# Fitting an antibody to ATP synthase subunit epsilon

A lone cysteine sat on a strand of the target, amid isoleucines and with glutamates elsewhere in the site. The target was ATP synthase F1 subunit epsilon from Bacteroidales, and the binder was an antibody Fv. Every structure and binding outcome described here was computed rather than measured.

Target sequence: MKKSELQLNIISAEKKLFSGAVASVVIPGISGRFGVYPDHAPLISPLTEGDITYLENGTEKSLEVHGGIAEVNNGVVTICVI

Starting design: VH: QVQLQESGPGLVKPSETLSLTCTVSGFSYVLPIFHWVRQAPGKGLEWLGVIFGEKYPFYNTPFTSRLTISVDTSKNQFSLKLSSVTAADTAVYYCARQTYLYIEHWGQGTLVTVSS VL: EIVLTQSPDFQSVTPKEKVTITCRASQSVRKSLHWYQQKPDQSPKLLIKHASTLASGIPSRFSGSGSGTDFTLTINSLEAEDAATYYCQQSYNIFWTFGQGTKLEIK

Predicted structure:
């Protein structure tokens, strides 16, 4: 994994929705939207409904969710969505 | 069709650990989401907690020190352990699987009585 | 914690009448509010999802409305089998809560 990128995994109950390297991801956390960049401190955050937006190869992509959780650890972001 | 069935002892002594198992059939999911909800006699529904897959449990605040929810995928089971029980923990315990943002599939419920 | 307060706690009702039950949230839950029906000695049954969408197999006499903090469950022409306790539940965040319940009895 490059130091300038995150490994993003987005998983639903039925399938893996995304897996790949991204420059950043913005997550609809329970206390507000927050951004994750390389070197972000570890956390686990519950989600509200809203959009996950992520920057893949210079292109912004978006996924609507209705809740879930996000885990950030050592450049790996795992988002379990509803 | 998803089916859930609670099992475990109906009687637990005070100060001991209440332990229940929910057996789930009729589905295969990448990230199942399971809940425990209880209902004391004559009272309303009380949410206890949820587990996402095998790794991410979240508990209702009053229970954070006593409650453990876990999953055994090899047996298609998830479990509840509630330590240091008192008479106030006497209730019907329901297991449930989340569908989207709500529960379409509840277990039948099992009464657990805390009594010496 | 998001507190859901139902009104009334109890109502004695006559068949064929229109019945209205309210659920008020302590903060906005948008449309993430669901209704369950529970008959004695039975598990809860999903009735209304996302404030206003009927669950599969639910009779059209049931309807739901609302958004934000104020929600209503309506039974348009009450039938005897509708005697039950009704609960609202929010899923706006992962820490679910239920309303205290509304018991309907037939006169």
């Amino acid at each position: 994994m490059k130091k300038s990128e995150l490994q993003l995994n987005i998983i639903s109950a039925e399938k893996k929705l995304f897996s790949g390297a991204v420059a950043s991801v913005v997550i609809p956390g329970i206390s507000g939207r927050f951004g994750v960049y390389p070197d972000h401190a570890p956390l686990i955050s519950p989600l509200t409904e809203g959009d996950i937006t992520y920057l893949e190869n210079g292109t912004e992509k978006s996924l609507e969710v209705h809740g879930g959780i996000a885990e950030v650890n050592n450049g790996v972001v795992t988002i379990c969505v509803i | 069709q998803v089916q859930l069935q609670e099992s475990g002892p109906g009687l637990v002594k005070p100060s001991e650990t209440l332990s229940l198992t929910c057996t789930v059939s009729g589905f295969s999911y990448v990230l199942p989401i399971f809940h425990w909800v209880r209902q004391a006699p004559g009272k309303g529904l009380e949410w206890l907690g949820v587990i996402f897959g095998e790794k991410y449990p979240f508990y209702n605040t009053p229970f954070t020190s006593r409650l453990t929810i876990s999953v055994d995928t090899s047996k298609n089971q998830f479990s509840l352990k509630l330590s240091s029980v008192t008479a106030a923990d006497t209730a019907v315990y329901y297991c449930a699987r989340q569908t989207y943002l709500y529960i379409e599939h509840w277990g039948q419920g099992t009464l657990v009585t805390v009594s010496s | 914690e998001i507190v859901l307060t139902q009104s009334p706690d109890f109502q004695s009702v006559t068949p064929k009448e229109k019945v209205t039950i309210t659920c008020r949230a302590s903060q906005s839950v948008r449309k993430s509010l669901h209704w369950y029906q529970q008959k004695p000695d039975q598990s809860p049954k999903l009735l209304i999802k996302h404030a206003s969408t009927l669950a599969s197999g639910i009779p059209s006499r049931f309807s739901g409305s609302g958004s934000g903090t104020d929600f209503t469950l309506t039974i348009n022409s009450l039938e005897a089998e509708d005697a039950a306790t009704y609960y609202c539940q929010q899923s706006y965040n992962i820490f679910w809560t239920f309303g205290q319940g509304t018991k309907l009895e037939i006169k």

Antibody residues are labelled heavy or light and numbered sequentially along each chain; all others belong to the target. Each candidate was built on the running best and compared with it.

## 1. Light Ser32 to His

Changing light Ser32 to His improved predicted binding and was carried forward. In CDR-L1, serine had only grazed target Glu49, whereas the longer histidine hydrogen-bonded to it. That bond apparently outweighed a lost contact between heavy Leu101 and target His66.

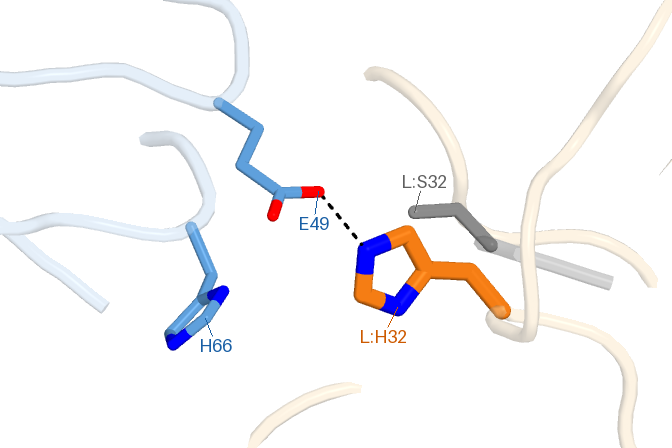
Light Ser32 to His, with the old side chain gray, the new one orange, and target Glu49 and His66 blue. Here and below, any dashes link polar atoms that lie close in one sampled model; the text goes by what most predictions agree on, which may be fewer bonds.

## 2. Heavy Gln98 to Arg

Heavy Gln98 to Arg, in CDR-H3, scored far below the running best. Glutamine had brushed target Ile82, and the variant yielded no reliable complex. A long, charged side chain may have been hard to accommodate beside that hydrophobic residue.

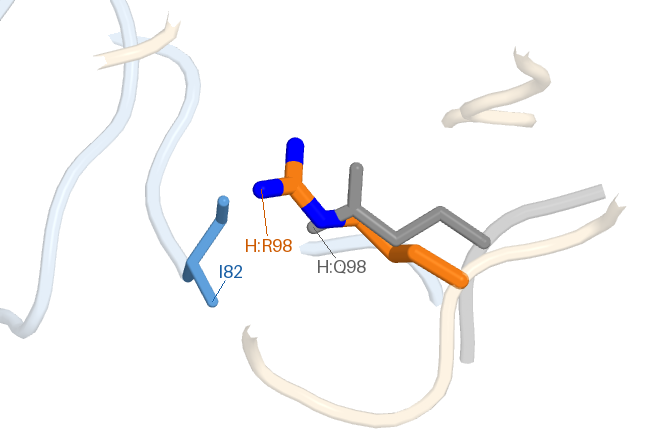
Heavy Gln98 to Arg, with target Ile82.

## 3. Heavy Leu31 to Phe and Leu101 to Gln

Together, heavy Leu31 to Phe and Leu101 to Gln sharply reduced predicted binding. The first leucine, in CDR-H1, had touched target Cys80 and shared a backbone hydrogen bond with Ala13; the second, in CDR-H3, had rested on Ile82. The new pose was uncertain, and either substitution could have been responsible.

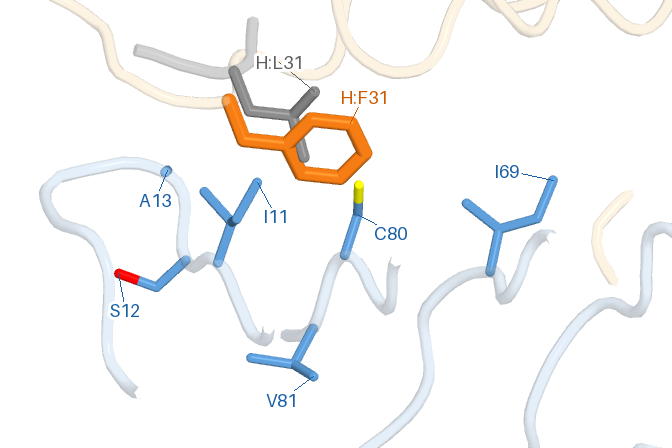
Heavy Leu31 to Phe, with target residues including Ala13 and Cys80.

## 4. Heavy Lys55 to Tyr and Leu101 to Thr

Pairing heavy Lys55 to Tyr with Leu101 to Thr left the candidate far below the running best. The CDR-H2 lysine had made marginal contact with target Glu71, while the leucine covered Ile82. Losing that hydrophobic cover was one possible cause, but no dependable structure emerged to support it.

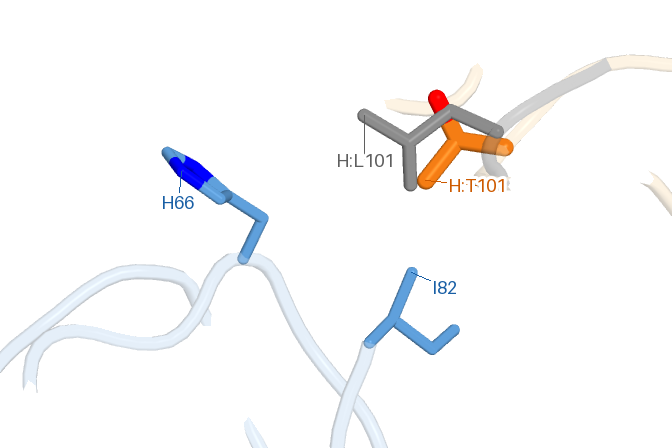
Heavy Leu101 to Thr, overlaid on the earlier pose, with target His66 and Ile82.

## 5. Heavy Tyr100 to Lys and Leu101 to Pro

With heavy Tyr100 to Lys and Leu101 to Pro, predicted binding improved, and both were kept. Lysine, like tyrosine, hardly reached target Ile82, but proline met both Ile82 and His66. Elsewhere, heavy Leu31, Phe52 and Gln98 gained contacts with target Ser12, Gly68 and Ile82, respectively. Proline's rigid ring may have settled CDR-H3, though its effect was not isolated.

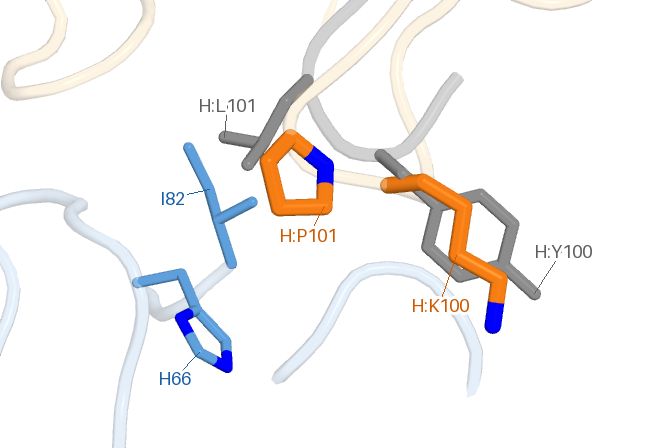
Heavy Leu101 to Pro and Tyr100 to Lys, with target His66 and Ile82.

## 6. Heavy Leu31 to Asp

Heavy Leu31 to Asp greatly reduced predicted binding. Leucine had nestled against target Ser12 and Cys80, its backbone bonded to Ala13. The variant could not be placed confidently, plausibly because burying a carboxylate there would strip away its water without compensation.

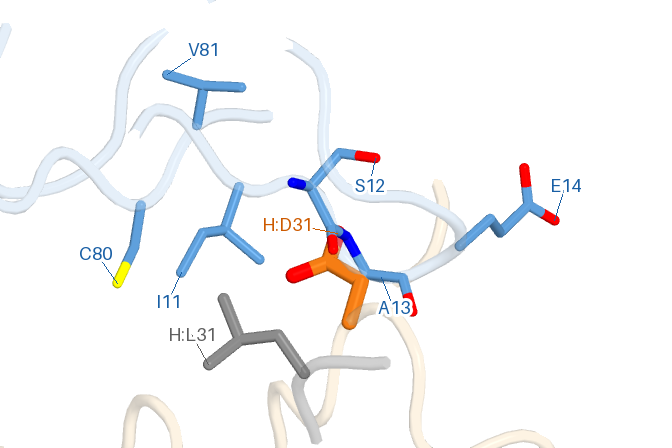
Heavy Leu31 to Asp, overlaid on the earlier pose, with target residues including Ser12, Ala13 and Cys80.

## 7. Heavy Phe58 to Arg and Lys100 to Phe

The candidate carrying heavy Phe58 to Arg and Lys100 to Phe scored far below the running best. The original CDR-H2 ring had lain across target Ile44, Pro46 and Ile69, while the lysine scarcely met Ile82. Charge on that nonpolar patch was a reasonable suspect, but paired substitutions and an unreliable pose left the cause open.

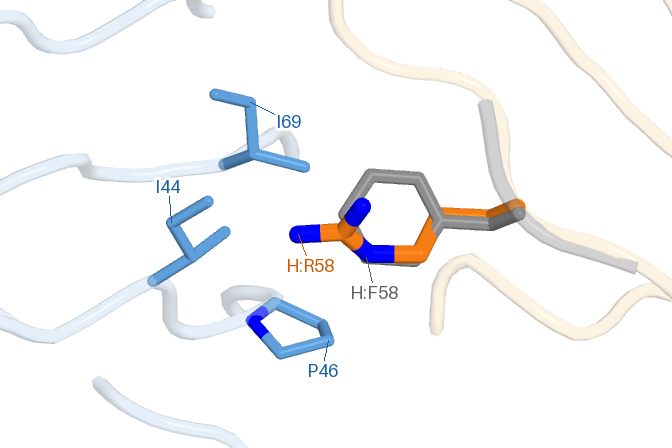
Heavy Phe58 to Arg, overlaid on the earlier pose, with target Ile44, Pro46 and Ile69.

## 8. Heavy Phe52 to Ile

Predicted binding was reduced by heavy Phe52 to Ile in CDR-H2. Phenylalanine had spanned target Gly68, Ile69 and Ile82; isoleucine met Ile69 and Cys80. Although heavy Leu31 gained target Ile11, heavy Phe58 lost Pro46, and heavy Gln98 and Pro101 lost Ile82. The broad ring seemed to help seat its neighbours.

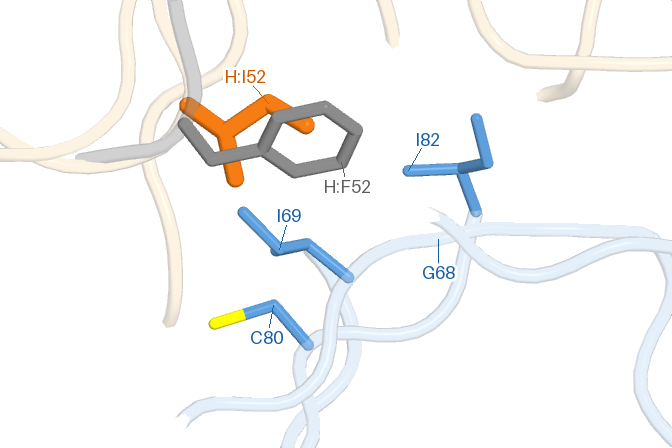
Heavy Phe52 to Ile, with target Gly68, Ile69, Cys80 and Ile82.

## 9. Heavy Val30 to Tyr and Tyr56 to Ala

Combining heavy Val30 to Tyr with Tyr56 to Ala reduced predicted binding steeply. The CDR-H1 valine had touched target Glu14 and Lys15 and bonded to Ala13 through its backbone. The CDR-H2 tyrosine had contacted Ile44, Ile69 and Cys80 and hydrogen-bonded to Glu71. Alanine could hardly replace that, though added bulk in CDR-H1 may also have mattered. No trustworthy pose resulted.

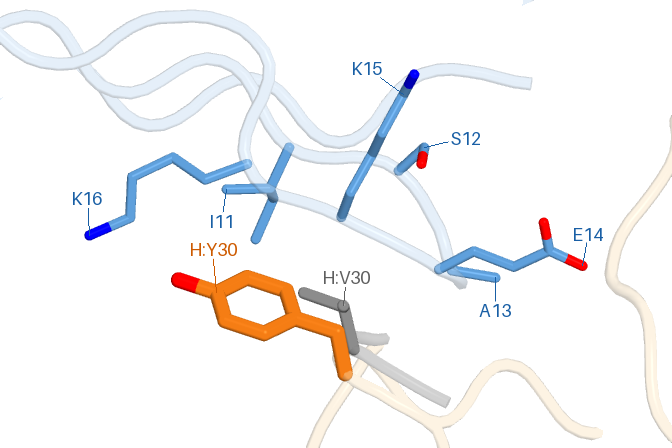
Heavy Val30 to Tyr, with target Ile11 through Lys16.

## 10. Heavy Leu31 to Asn and Tyr56 to Phe

Heavy Leu31 to Asn with Tyr56 to Phe scored far below the running best. One substitution put a polar amide where leucine had met target Cys80; the other removed the hydroxyl available to Glu71. The complex was too uncertain to interpret, and either change could have hurt.

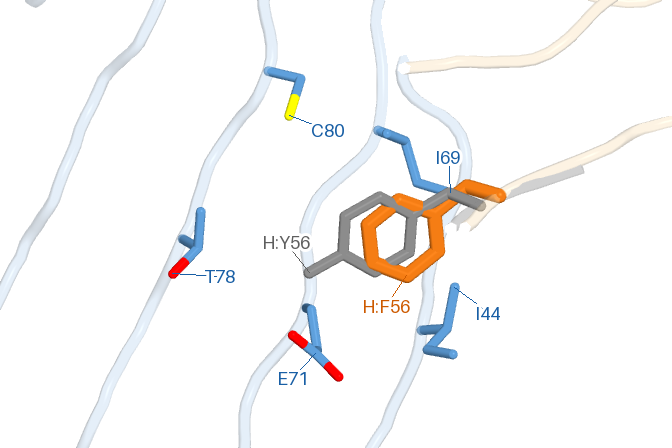
Heavy Tyr56 to Phe, with target residues including Ile69, Glu71 and Cys80.

## 11. Heavy Pro101 to Tyr

Switching heavy Pro101 to Tyr caused a large reduction in predicted binding. Proline had fitted against target His66 and Ile82, and no convincing arrangement was found with tyrosine. Its ring was perhaps too large for the space.

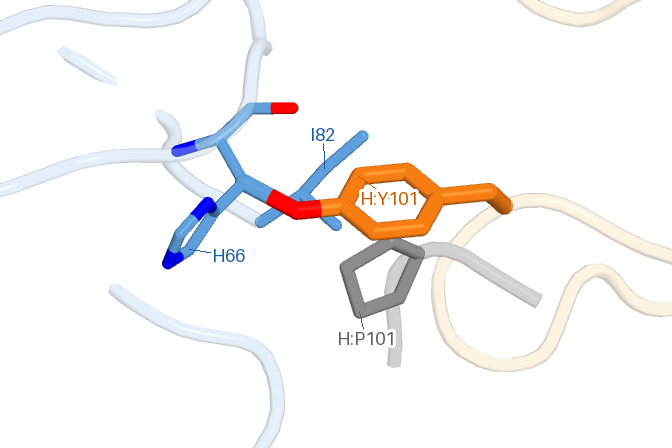
Heavy Pro101 to Tyr, with target His66 and Ile82.

## 12. Heavy Pro101 to Ile

Heavy Pro101 to Ile left predicted binding essentially unchanged, so proline stayed. Isoleucine retained target Ile82 but not His66. Heavy Lys55 also lost a salt bridge to target Glu71, and heavy Phe58 lost Pro46. A modest aliphatic side chain against Ile82 appeared sufficient here.

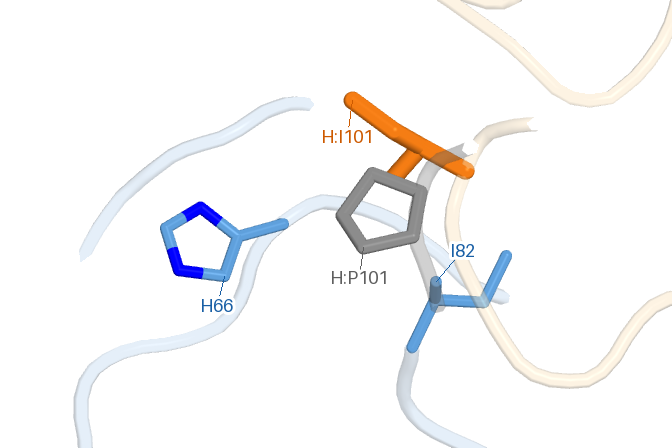
Heavy Pro101 to Ile, with target His66 and Ile82.

## 13. Heavy Ile33 to Val and light Ile94 to Val

Changing both heavy Ile33 and light Ile94 to Val reduced predicted binding. In CDR-H1, faint contacts with target Ala13, Val81 and Ile82 gave way to nothing steady, although heavy Leu31 gained packing against Ala13. In CDR-L3, valine preserved contact with Pro46 and Gly68. These small shifts did not clearly explain the result.

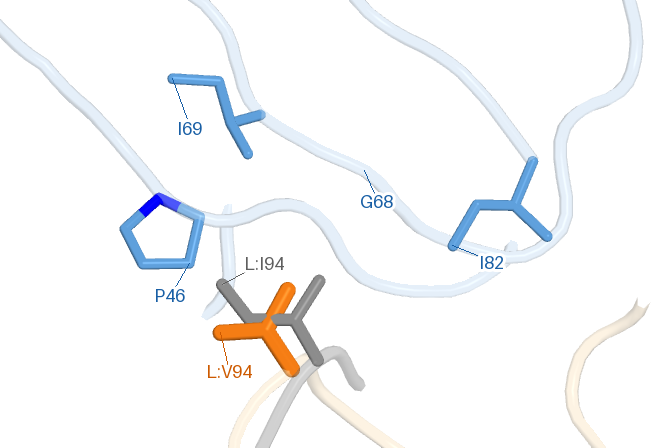
Light Ile94 to Val, with target Pro46, Gly68, Ile69 and Ile82.

## 14. Heavy Phe58 to Leu and Gln98 to Thr

Heavy Phe58 to Leu with Gln98 to Thr scored far above the running best and replaced it. Leucine kept target Pro46 and Ile69 but released Ile44, while threonine gave up Ile82 and just skimmed Ala13. Heavy Tyr29 gained target Ala13 and Glu14, heavy Leu31 gained Ile11, and heavy Lys55 lost its salt bridge to Glu71. The smaller side chains may have let CDR-H1 settle closer, but neither could be credited alone.

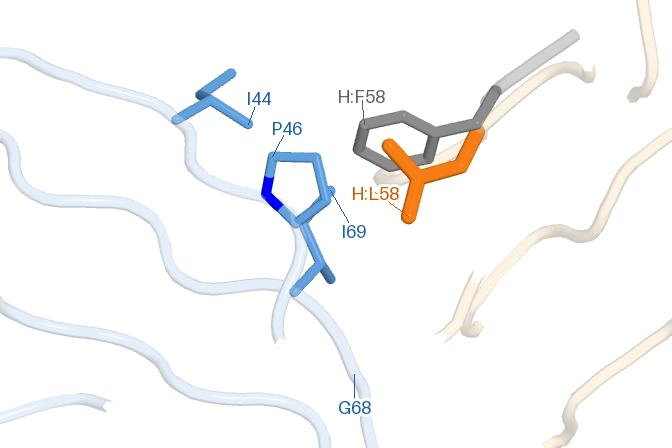
Heavy Phe58 to Leu, with target Ile44, Pro46, Gly68 and Ile69.

## 15. Light Ile94 to Phe

Light Ile94 to Phe strongly reduced predicted binding. Isoleucine had lain against target Pro46 and Gly68, with a backbone hydrogen bond to Leu47. Phenylalanine traded these for Gly67 and Ile82, apparently crowding the heavy chain. Heavy Phe52 and Pro101 lost target Ile82 and heavy Ile33 lost Ala13, though light Tyr92 gained packing against Thr48.

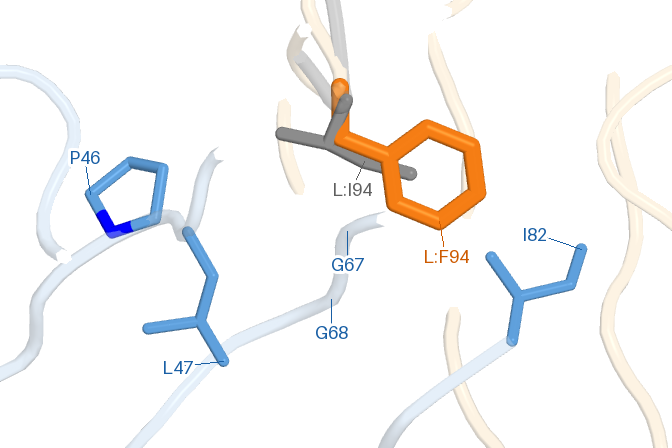
Light Ile94 to Phe, with target Pro46, Leu47, Gly67, Gly68 and Ile82.

## 16. Heavy Val30 to Ile and light Tyr92 to Leu

After heavy Val30 to Ile and light Tyr92 to Leu, predicted binding was about the same, and neither was kept. The heavy residue added target Ile11, while light Ile94 lost Pro46. Backbone hydrogen bonds survived at both substituted positions, heavy to target Ala13 and light to Thr48 and Glu49, which may explain the tolerance.

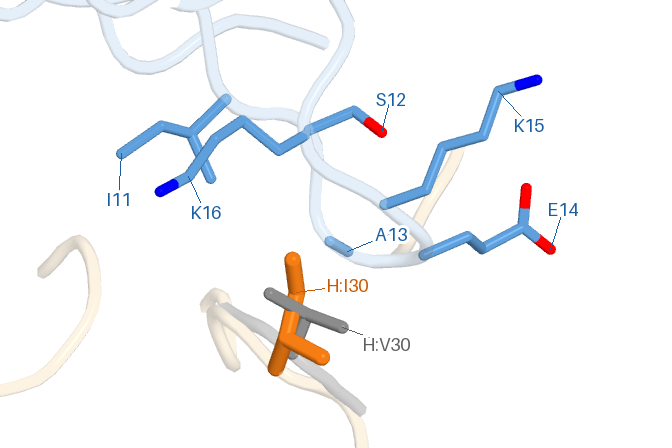
Heavy Val30 to Ile, with target Ile11 through Lys16.

## 17. Heavy Tyr29 to Ile and Leu31 to Trp

Heavy Tyr29 to Ile plus Leu31 to Trp scored below the running best. Isoleucine lost tyrosine's contacts with target Ala13 and Glu14. Tryptophan gave up Ser12 but kept Ile11, Cys80 and the backbone bond to Ala13, so a large ring could fit. Heavy Thr99 gained target Glu14, and light Tyr92 lost its bond to Thr48. The cost could have come from either substitution.

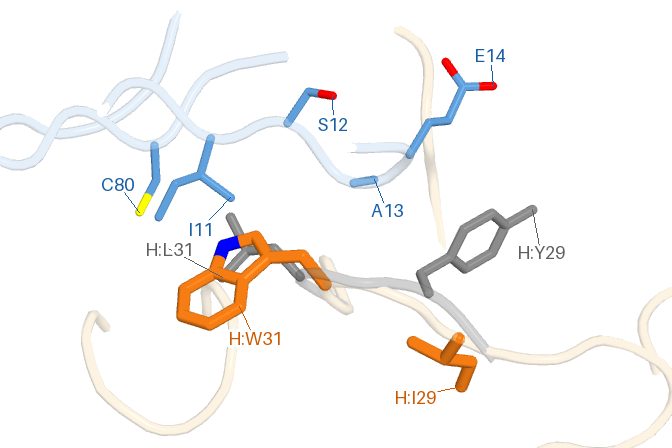
Heavy Leu31 to Trp and Tyr29 to Ile, with target Ile11 through Glu14 and Cys80.

## What this target wants from a binder

Candidate 14 was the overall best, scoring far above the start with a confidently predicted interface. It carried light Ser32 to His and heavy Phe58 to Leu, Gln98 to Thr, Tyr100 to Lys and Leu101 to Pro.

Final design: VH: QVQLQESGPGLVKPSETLSLTCTVSGFSYVLPIFHWVRQAPGKGLEWLGVIFGEKYPLYNTPFTSRLTISVDTSKNQFSLKLSSVTAADTAVYYCARTTKPYIEHWGQGTLVTVSS VL: EIVLTQSPDFQSVTPKEKVTITCRASQSVRKHLHWYQQKPDQSPKLLIKHASTLASGIPSRFSGSGSGTDFTLTINSLEAEDAATYYCQQSYNIFWTFGQGTKLEIK

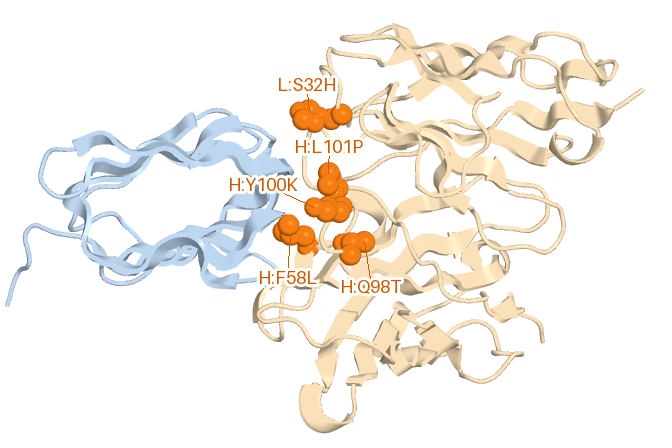
The final complex, with the target pale blue, the binder pale orange, and side chains that differ from the start as orange spheres.

The predictions favored a hydrophobic centre with carefully sized side chains. Heavy Leu31 met target Ile11 and Cys80, the aromatic heavy Phe52 spanned Gly68, Ile69 and Ile82, and proline or isoleucine at heavy 101 covered Ile82. Light Ile94 and heavy Leu58, the latter tested only alongside heavy Thr98, flanked target Pro46, with light Phe95 reaching Pro46 and Ile30.

Around that centre, the favored design gave target glutamates polar partners: light Arg30 and His32 for Glu49, and heavy Tyr56 for Glu71. Backbone hydrogen bonds tied CDR-H1 to target Ala13 and CDR-L3 to Leu47 through Glu49.

The clearest things to avoid, by prediction, were aspartate at heavy 31, arginine at heavy 98, tyrosine at heavy 101 and phenylalanine at light 94. Replacing the ring at heavy 52 with isoleucine carried a smaller but plain cost.